# Editing an antibody against a helical patch of RuvA

The surface this antibody covers is a pair of helices and the short loop between them, near the C-terminus of the target. It mixes arginines, glutamates and small polar side chains with a few exposed hydrophobic ones. The target is RuvA from Acidobacteriota, a subunit of the Holliday junction branch migration complex. Every structure and binding outcome here is a computed prediction, with no assay behind it.

Target sequence: MSGYLRGRRLALEPERLVLDTNGVGYAVRIPLSTYFELDKLDPTAEIGLFIHTHVRADAIELFGFWTEAERTVFEHCLAVSGVGPRLAQVVLSGGSTTDLLNAIGGGNVAALTRIPGIGRKTAERMVLELREKAKTLLAEAGAEPPEAEPEAGREDEQEQAVSALVNLGYRASEAQRAVSRVLAEEPEMDFQELLRRSLRQLSRL

Starting antibody Fv: VH: QVQLQQSGGGSVKPGGSLKLSCSASGFSIEYELMSWVRQTPEKRLEWVASMMNESMIYYPDTVKGRFTISRDTVKNIVYLQMSSLRSEDTAMYYCVRFDKYGSYWGQGTTVTVSS VL: DVLLTQTPLSLPVSLGEQASISCRSSQSLLALNGDNQLEWYLQKPGQSPKLLIYKASNRASGVPDRFSGSGSGTDFTLKISRVEAEDLGIYYCFQEGVRSLTFGGGTKLEIK

This is the structural model for those sequences.
């Protein structure tokens, strides 16, 4: 279910927002990329987020996104068997969204299995069910069309991190600088942590 | 103040080689994407090389294999080694640092490739 | 690779007239956050290029508000509402990719 909430922040943490909408505090789960956009704002600023309402027999959860495109990707991921809302949120945290869409559009099952919580069977279902939608979403986001065969190599994670940051809206040179600085400090960093720390450097500028 | 001071260049016959230098001051090149851009006599701007570090070096197909970007982070200098030069490489070569809200350009160095 | 096509290549204008320059990209430049990653540069005679517009529509520091950028995705426009003598030069659109950088072919703005 797609919606929208507008209000002022009461609490902001890396994956959680409490949004005051006319005296009602909504607990909203957010991707890390949305956290960093919110962290740039004056704490008293009015905020608007695109909302997916996830309803279970025992819970109602709100997932919030900075853009409508991000919510659309989240909702498409939820339609895949084996992809729940927490895994879909991981997909959208900190730039992994572009790599996911590129891997899906290119049929790259191996790249998808590198995402925490995605096994081979789930990765194959994602490619089968989402390939054409991923190509459309990448085209709308300004990404290059995915290649049919993935490239192998150690520099793939550096380039993937830079590409993810560029697709989030950062200049390529700024993204490359942030990734390079983070890796100089800790060369043996996993992809999600690399992306988180690069985003923190970029948002603080 | 950020400044990019270029040197090198000149005239050379086809097949020859030249090495351009770009001395940076006011910032360290160690964590910056440094680029070379050339302007042809027809006033077209063409990117020819970029380097962030040893793992992030990029060239267009037009110069790949003939041009090499490199750097000395101690001296804070970026280089462009040009080999197998052709007449179409004749241009004003700029050292550039692209930045979030602008760019910093060197003064330009003329390279002329002619018989 | 992204190809940027500018039109016109030469734009004669009278002082005080409006000028309009088009840039068309072979690929969408719209990012997930809604920003368009296209820039406009102006190279005045005898100078290096200088940033004029970033993210398709934001004026760089010190750029007069007679300059405006617009467009999204693949089609972008730079407008100068009232051309002044200091606006003469060559205008380039530019995009910065992860593995490559692309300039448009340039538009020379000159007085009739």

Numbering runs sequentially along each chain rather than following an antibody scheme. Each variant is built on the reference, the best design so far, and compared with it.

## Light-chain S28V

Ser28, in CDR-L1, only grazes the target's Glu140. With valine, RuvA is predicted to be bound about as well as before, so the reference stays. Val28 finds no lasting contact, suggesting this edge position matters little.

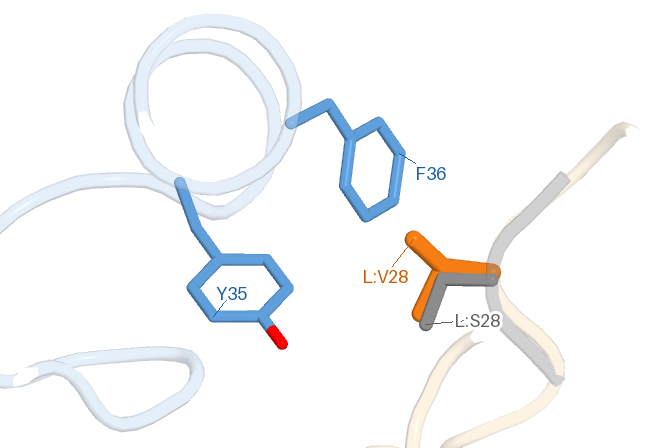
Light-chain S28V near the target's Tyr35 and Phe36, with the old side chain gray, the new one orange and target residues blue. Here and below, any dashes link polar atoms that lie close in one sampled model; a bond that most other predictions lack is treated as absent in the text.

## Light-chain V98R

Val98, in CDR-L3, rests on the target's Val162, Ser163 and Val166, and its backbone hydrogen-bonds to Gln176. The arginine variant is modelled to associate less readily and is dropped. Its pose is uncertain, but a long, charged side chain probably suits this hydrophobic patch poorly.

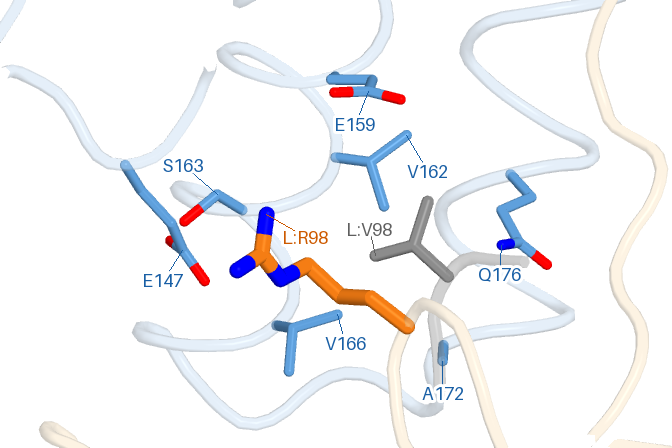
Light-chain V98R among target residues including Val162, Ser163 and Val166.

## Light-chain S28H, N33R and R99T

Ser28 is peripheral, Asn33 hydrogen-bonds to the backbone of the target's Leu168, and Arg99 forms a salt bridge with its Glu159. The edited antibody is expected to bind less readily and is set aside. No reliable pose emerges, and the loss of either polar contact could be responsible.

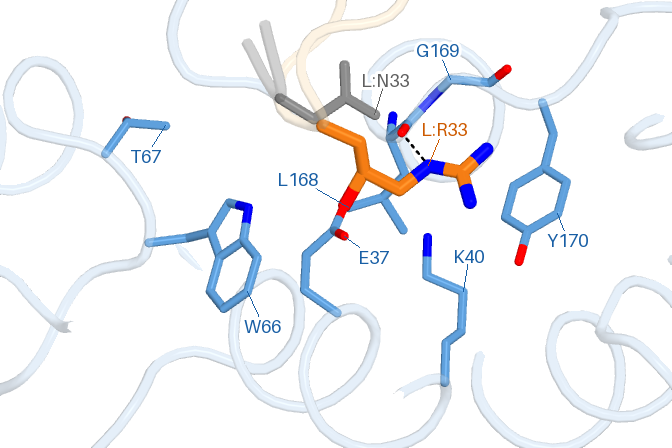
Light-chain N33R with target residues including Leu168, Gly169 and Tyr170.

## Heavy-chain N53D and K100G

Asn53, in CDR-H2, hydrogen-bonds to the target's Ser180, while Lys100, in CDR-H3, touches its Glu174 and Leu205. Predicted binding is preserved, and the reference stands. Asp53 keeps the Ser180 bond and the Gly100 backbone bonds to Arg171, so the lysine appears dispensable.

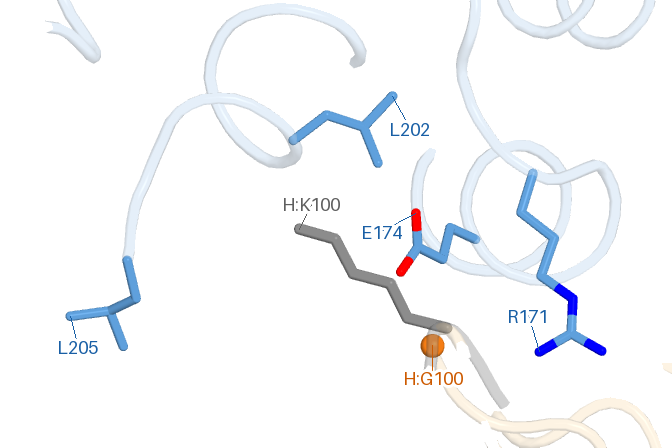
Heavy-chain K100G near the target's Arg171, Glu174 and Leu205.

## Heavy-chain M52T

Met52, in CDR-H2, lies against the target's Gln176, Arg177 and Ser180. Computed binding improves, making this the reference. Thr52 hydrogen-bonds to Gln176, while heavy-chain Tyr58 and Gly102 gain bonds to the target's Glu159 and Arg171. A small polar residue probably matches this polar surface better and lets its neighbors settle closer.

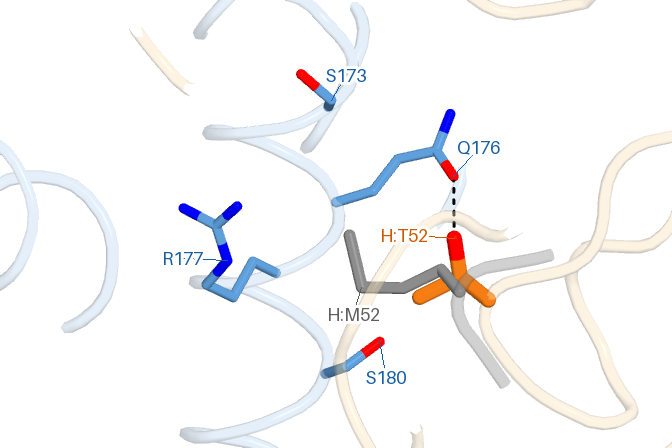
Heavy-chain M52T beside the target's Ser173, Gln176, Arg177 and Ser180.

## Heavy-chain N53Q and D99R, light-chain R99Y

Asn53 now bonds to the target's Gln158 and Ser180. Asp99 forms a salt bridge with its Arg177, and Arg99 with its Glu159. These edits sharply weaken predicted affinity and are discarded. The pose is unreliable, though placing an arginine beside the target's Arg171 and Arg177 plausibly adds repulsion.

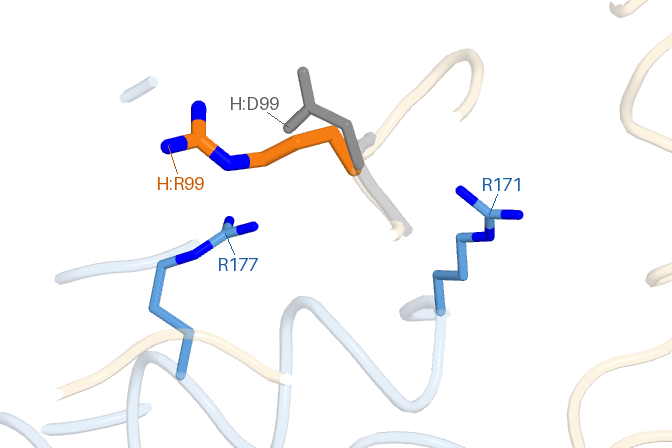
Heavy-chain D99R laid onto the reference pose, near the target's Arg171 and Arg177.

## Heavy-chain N53D, light-chain A31S and Q37I

Asn53 bonds to the target's Gln158 and Ser180, Ala31 skims residues Val166 to Gly169, and Gln37 bonds to the Gly169 backbone. RuvA is predicted to be bound worse, so the reference holds. Ser31 still only skims, Asp53 keeps just Ser180, and Ile37 touches Gly169 without a hydrogen bond. Either lost bond may contribute.

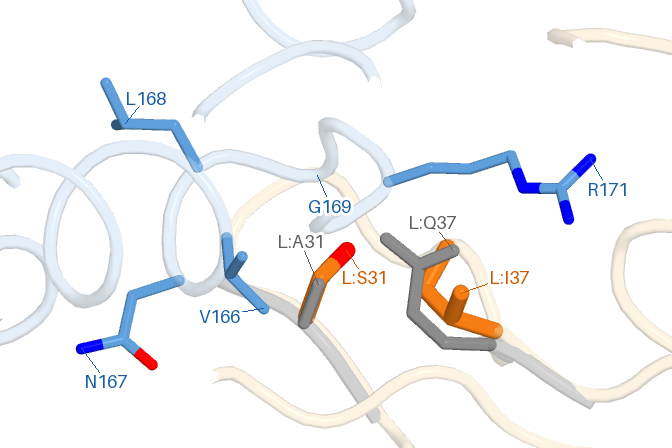
Light-chain Q37I and A31S along the target's Val166 to Gly169 and Arg171.

## Heavy-chain E32D

Glu32, in CDR-H1, forms a salt bridge with the target's Arg177. The variant is modelled to associate as readily as the reference and is not kept. Asp32 retains the bridge, although heavy-chain Asp99 loses its own. Either acid seems adequate here.

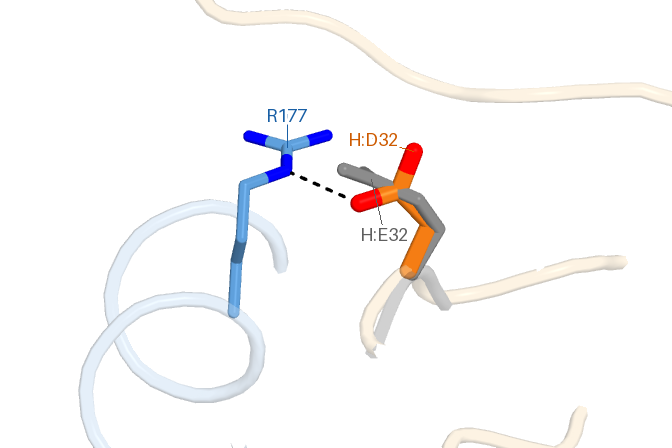
Heavy-chain E32D beside the target's Arg177.

## Heavy-chain Y31T and G102Q, light-chain E96W

Tyr31 covers the target's Ser180, Arg181 and Ala184, and the Gly102 backbone bonds to its Arg171. Glu96, in CDR-L3, pairs with that arginine and hydrogen-bonds to Ser173. The antibody is now expected to bind far less readily, and the edits are dropped. No dependable pose results. Replacing a well-paired acid with bulky tryptophan is one suspect among the three edits.

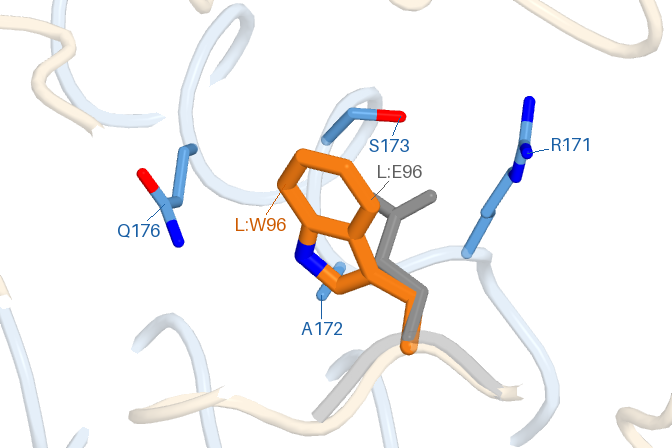
Light-chain E96W laid onto the reference pose, by the target's Arg171, Ala172, Ser173 and Gln176.

## Heavy-chain E32D and S55Y

Glu32 pairs with the target's Arg177, and Ser55, in CDR-H2, brushes its Gln158. Predicted binding holds level, leaving the reference unchanged. Asp32 keeps the bridge and Tyr55 leans on Gln158, but heavy-chain Asn53 loses its Ser180 bond, perhaps cancelling any gain.

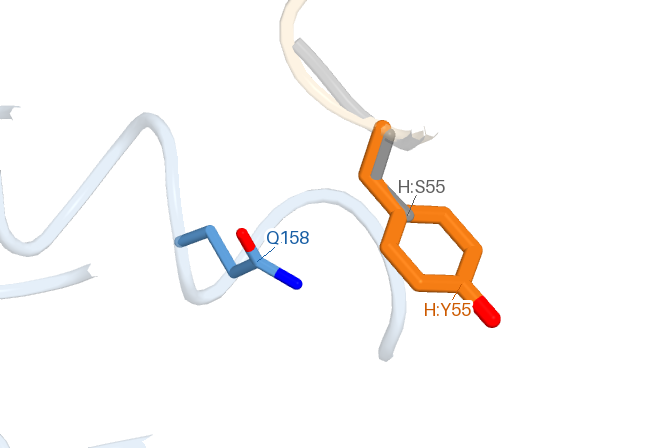
Heavy-chain S55Y beside the target's Gln158.

## Heavy-chain Y31H, L33R and K100G

Tyr31 covers the target's Ser180, Arg181 and Ala184, Leu33 touches its Ser173, and Lys100 its Glu174. Computed binding improves, and all three edits enter the reference. His31 hydrogen-bonds to Ser180 and Arg33 to Gln176, while Gly100 makes little contact. The added polar pairings may explain the gain, but no edit can be credited alone.

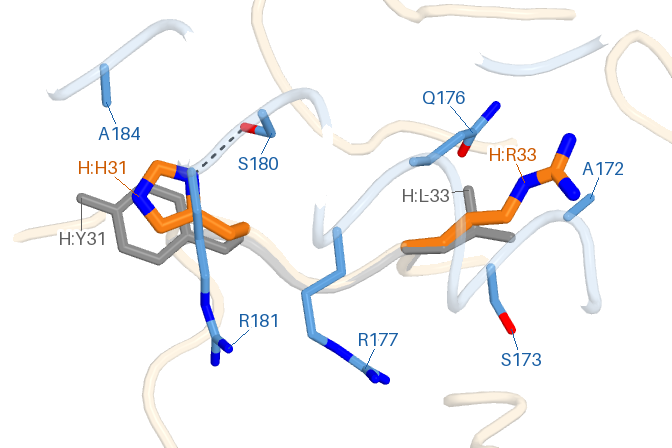
Heavy-chain Y31H and L33R with target residues including Ser173, Gln176, Ser180 and Arg181.

## Heavy-chain H31Y, F98N and D99F

His31 bonds to the target's Ser180, the Phe98 backbone bonds to its Ser173, and Asp99 now barely reaches Arg171 and Arg177. The edits weaken predicted affinity and are not kept. Tyr31 and Asn98 touch the target without those hydrogen bonds, which may outweigh the backbone bond Phe99 makes to Arg171.

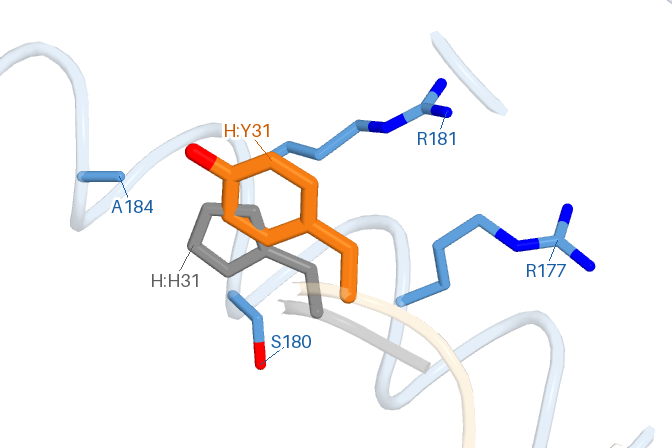
Heavy-chain H31Y against the target's Arg177, Ser180, Arg181 and Ala184.

## Heavy-chain T52H

Thr52 hydrogen-bonds to the target's Gln176. With histidine, RuvA is predicted to be bound worse, so threonine stays. His52 touches Gln176 and Ser180 without that bond, and heavy-chain Asn53 trades its Ser180 bond for Gln158. Like methionine, histidine may be too large here.

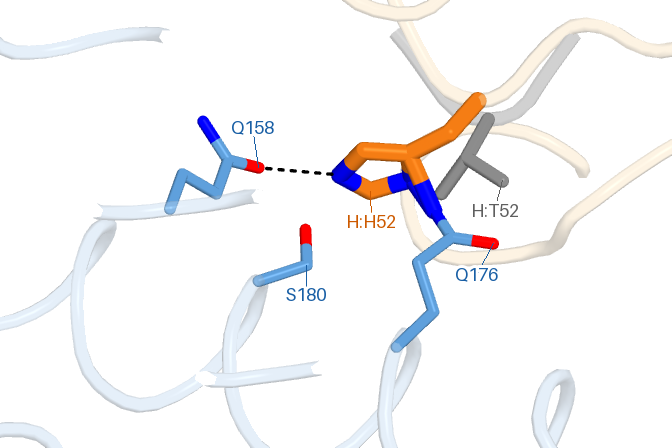
Heavy-chain T52H near the target's Gln158, Gln176 and Ser180.

## Heavy-chain S55M and D99S, light-chain R99Q

Ser55 grazes the target's Gln158, Asp99 grazes its Arg171 and Arg177, and Arg99 pairs with its Glu159. The variant is modelled to associate about as readily, and the reference remains. Met55 lies on Glu155 and Gln158, the Ser99 backbone bonds to Arg171, and Gln99 bonds to Glu159. In this combination, a neutral hydrogen bond seems able to replace the salt bridge.

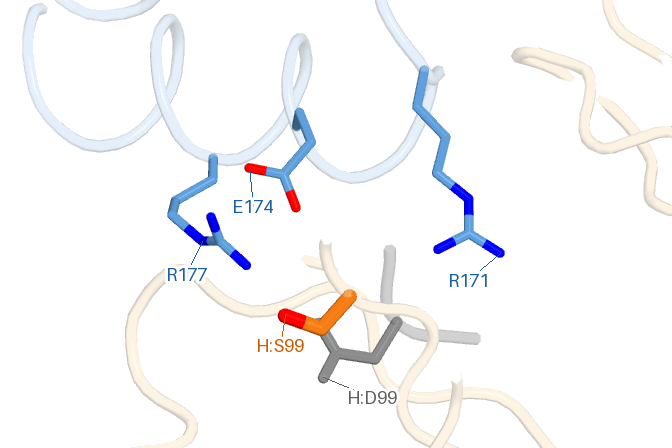
Heavy-chain D99S near the target's Arg171, Glu174 and Arg177.

## Light-chain N33L and E96V

Asn33 rests on the target's Leu168, while Glu96 pairs with its Arg171 and bonds to Ser173. The antibody is expected to bind far less readily, and both edits are discarded. Leu33 still touches Leu168, but Val96 hardly reaches Ala172 and Ser173. Losing the glutamate's polar contacts is the likelier cause, though it is not tested alone.

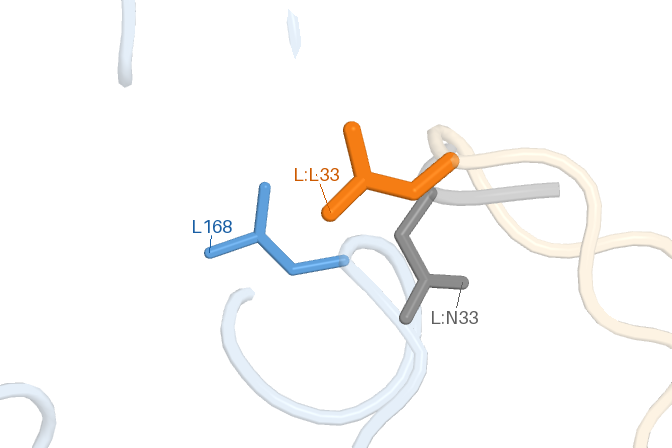
Light-chain N33L beside the target's Leu168.

## Light-chain F94L

Phe94, in CDR-L3, has only a glancing contact with the target's Arg171. Predicted binding is preserved, and the reference stays. Leu94 makes no persistent contact, so the ring probably contributes little to the interface.

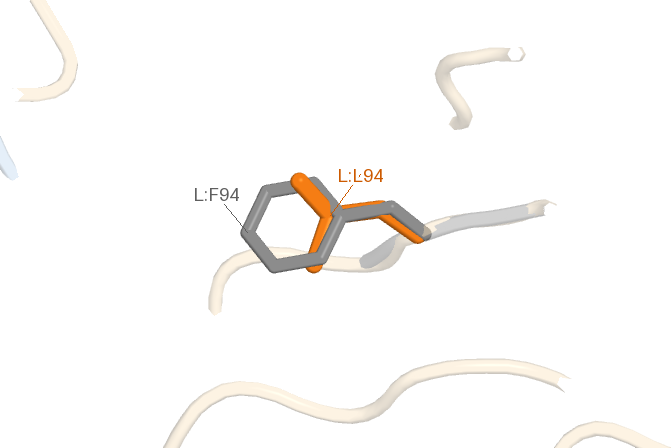
Light-chain F94L, with no target residue close enough to draw.

## Heavy-chain E32D and D99Y

Glu32 pairs with the target's Arg177, which Asp99 only skims. Computed binding improves, and this becomes the reference. Asp32 keeps the salt bridge, Tyr99 lies against Arg177, and the backbones of heavy-chain Phe98 and Gly100 gain bonds to the target's Arg177 and Glu174. Aromatic rings pair well with arginine, and E32D alone was neutral on an earlier reference. That points toward the tyrosine, although the edits may cooperate.

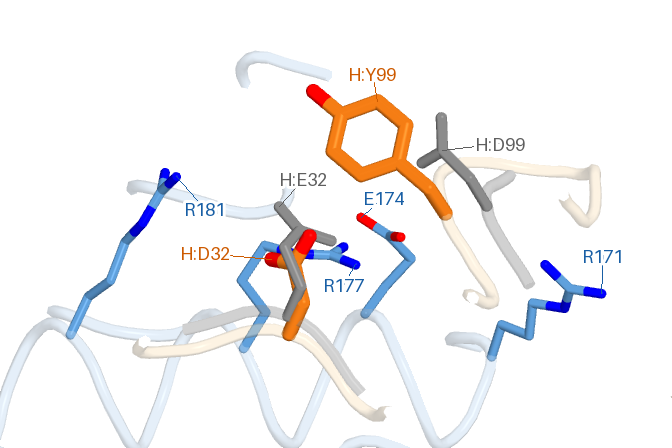
Heavy-chain D99Y and E32D near the target's Arg171, Glu174, Arg177 and Arg181.

## The resulting design

The best design overall carries heavy-chain Y31H, E32D, L33R, M52T, D99Y and K100G, with the light chain unchanged. It is predicted to bind far better than the starting antibody, through a confidently modelled interface.

Final sequence: VH: QVQLQQSGGGSVKPGGSLKLSCSASGFSIEHDRMSWVRQTPEKRLEWVASMTNESMIYYPDTVKGRFTISRDTVKNIVYLQMSSLRSEDTAMYYCVRFYGYGSYWGQGTTVTVSS VL: DVLLTQTPLSLPVSLGEQASISCRSSQSLLALNGDNQLEWYLQKPGQSPKLLIYKASNRASGVPDRFSGSGSGTDFTLKISRVEAEDLGIYYCFQEGVRSLTFGGGTKLEIK

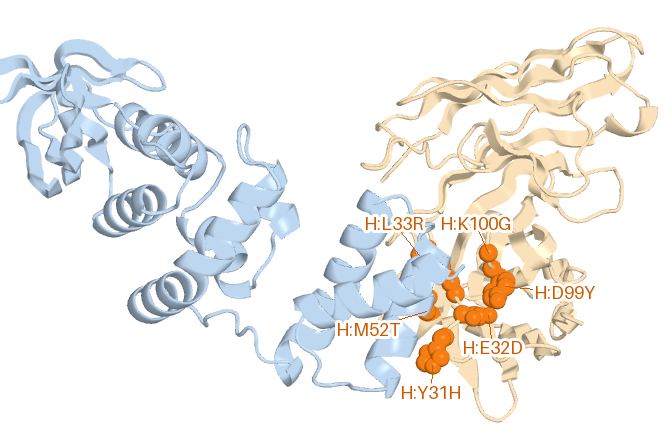
The whole final complex, with RuvA pale blue, the antibody pale orange and side chains that differ from the start as orange spheres.

## What this target wants

The predictions favor acids facing the target's two central arginines. Light-chain Glu39 and Glu96 hold Arg171, while heavy-chain Asp32 meets Arg177, with Tyr99 alongside.

The target's Gln176 and Ser180 appear to want hydrogen-bond partners, supplied by heavy-chain Thr52 and Arg33, and by His31 and Asn53, respectively. Its Val162 and Val166 suit a compact hydrophobic residue such as light-chain Val98. Light-chain Asn33 and Gln37 satisfy the exposed backbone around the target's loop, and light-chain position 99 can meet Glu159 with arginine or glutamine.

The predictions disfavor larger residues at heavy-chain 52 and arginine at light-chain 98. With less certainty, because the edits came in groups, they also argue against hydrophobic replacements for light-chain Glu96 or Gln37 and a positive charge at heavy-chain 99. The substitutions tried at light-chain 28 and 94 and heavy-chain 55 offer no predicted gain.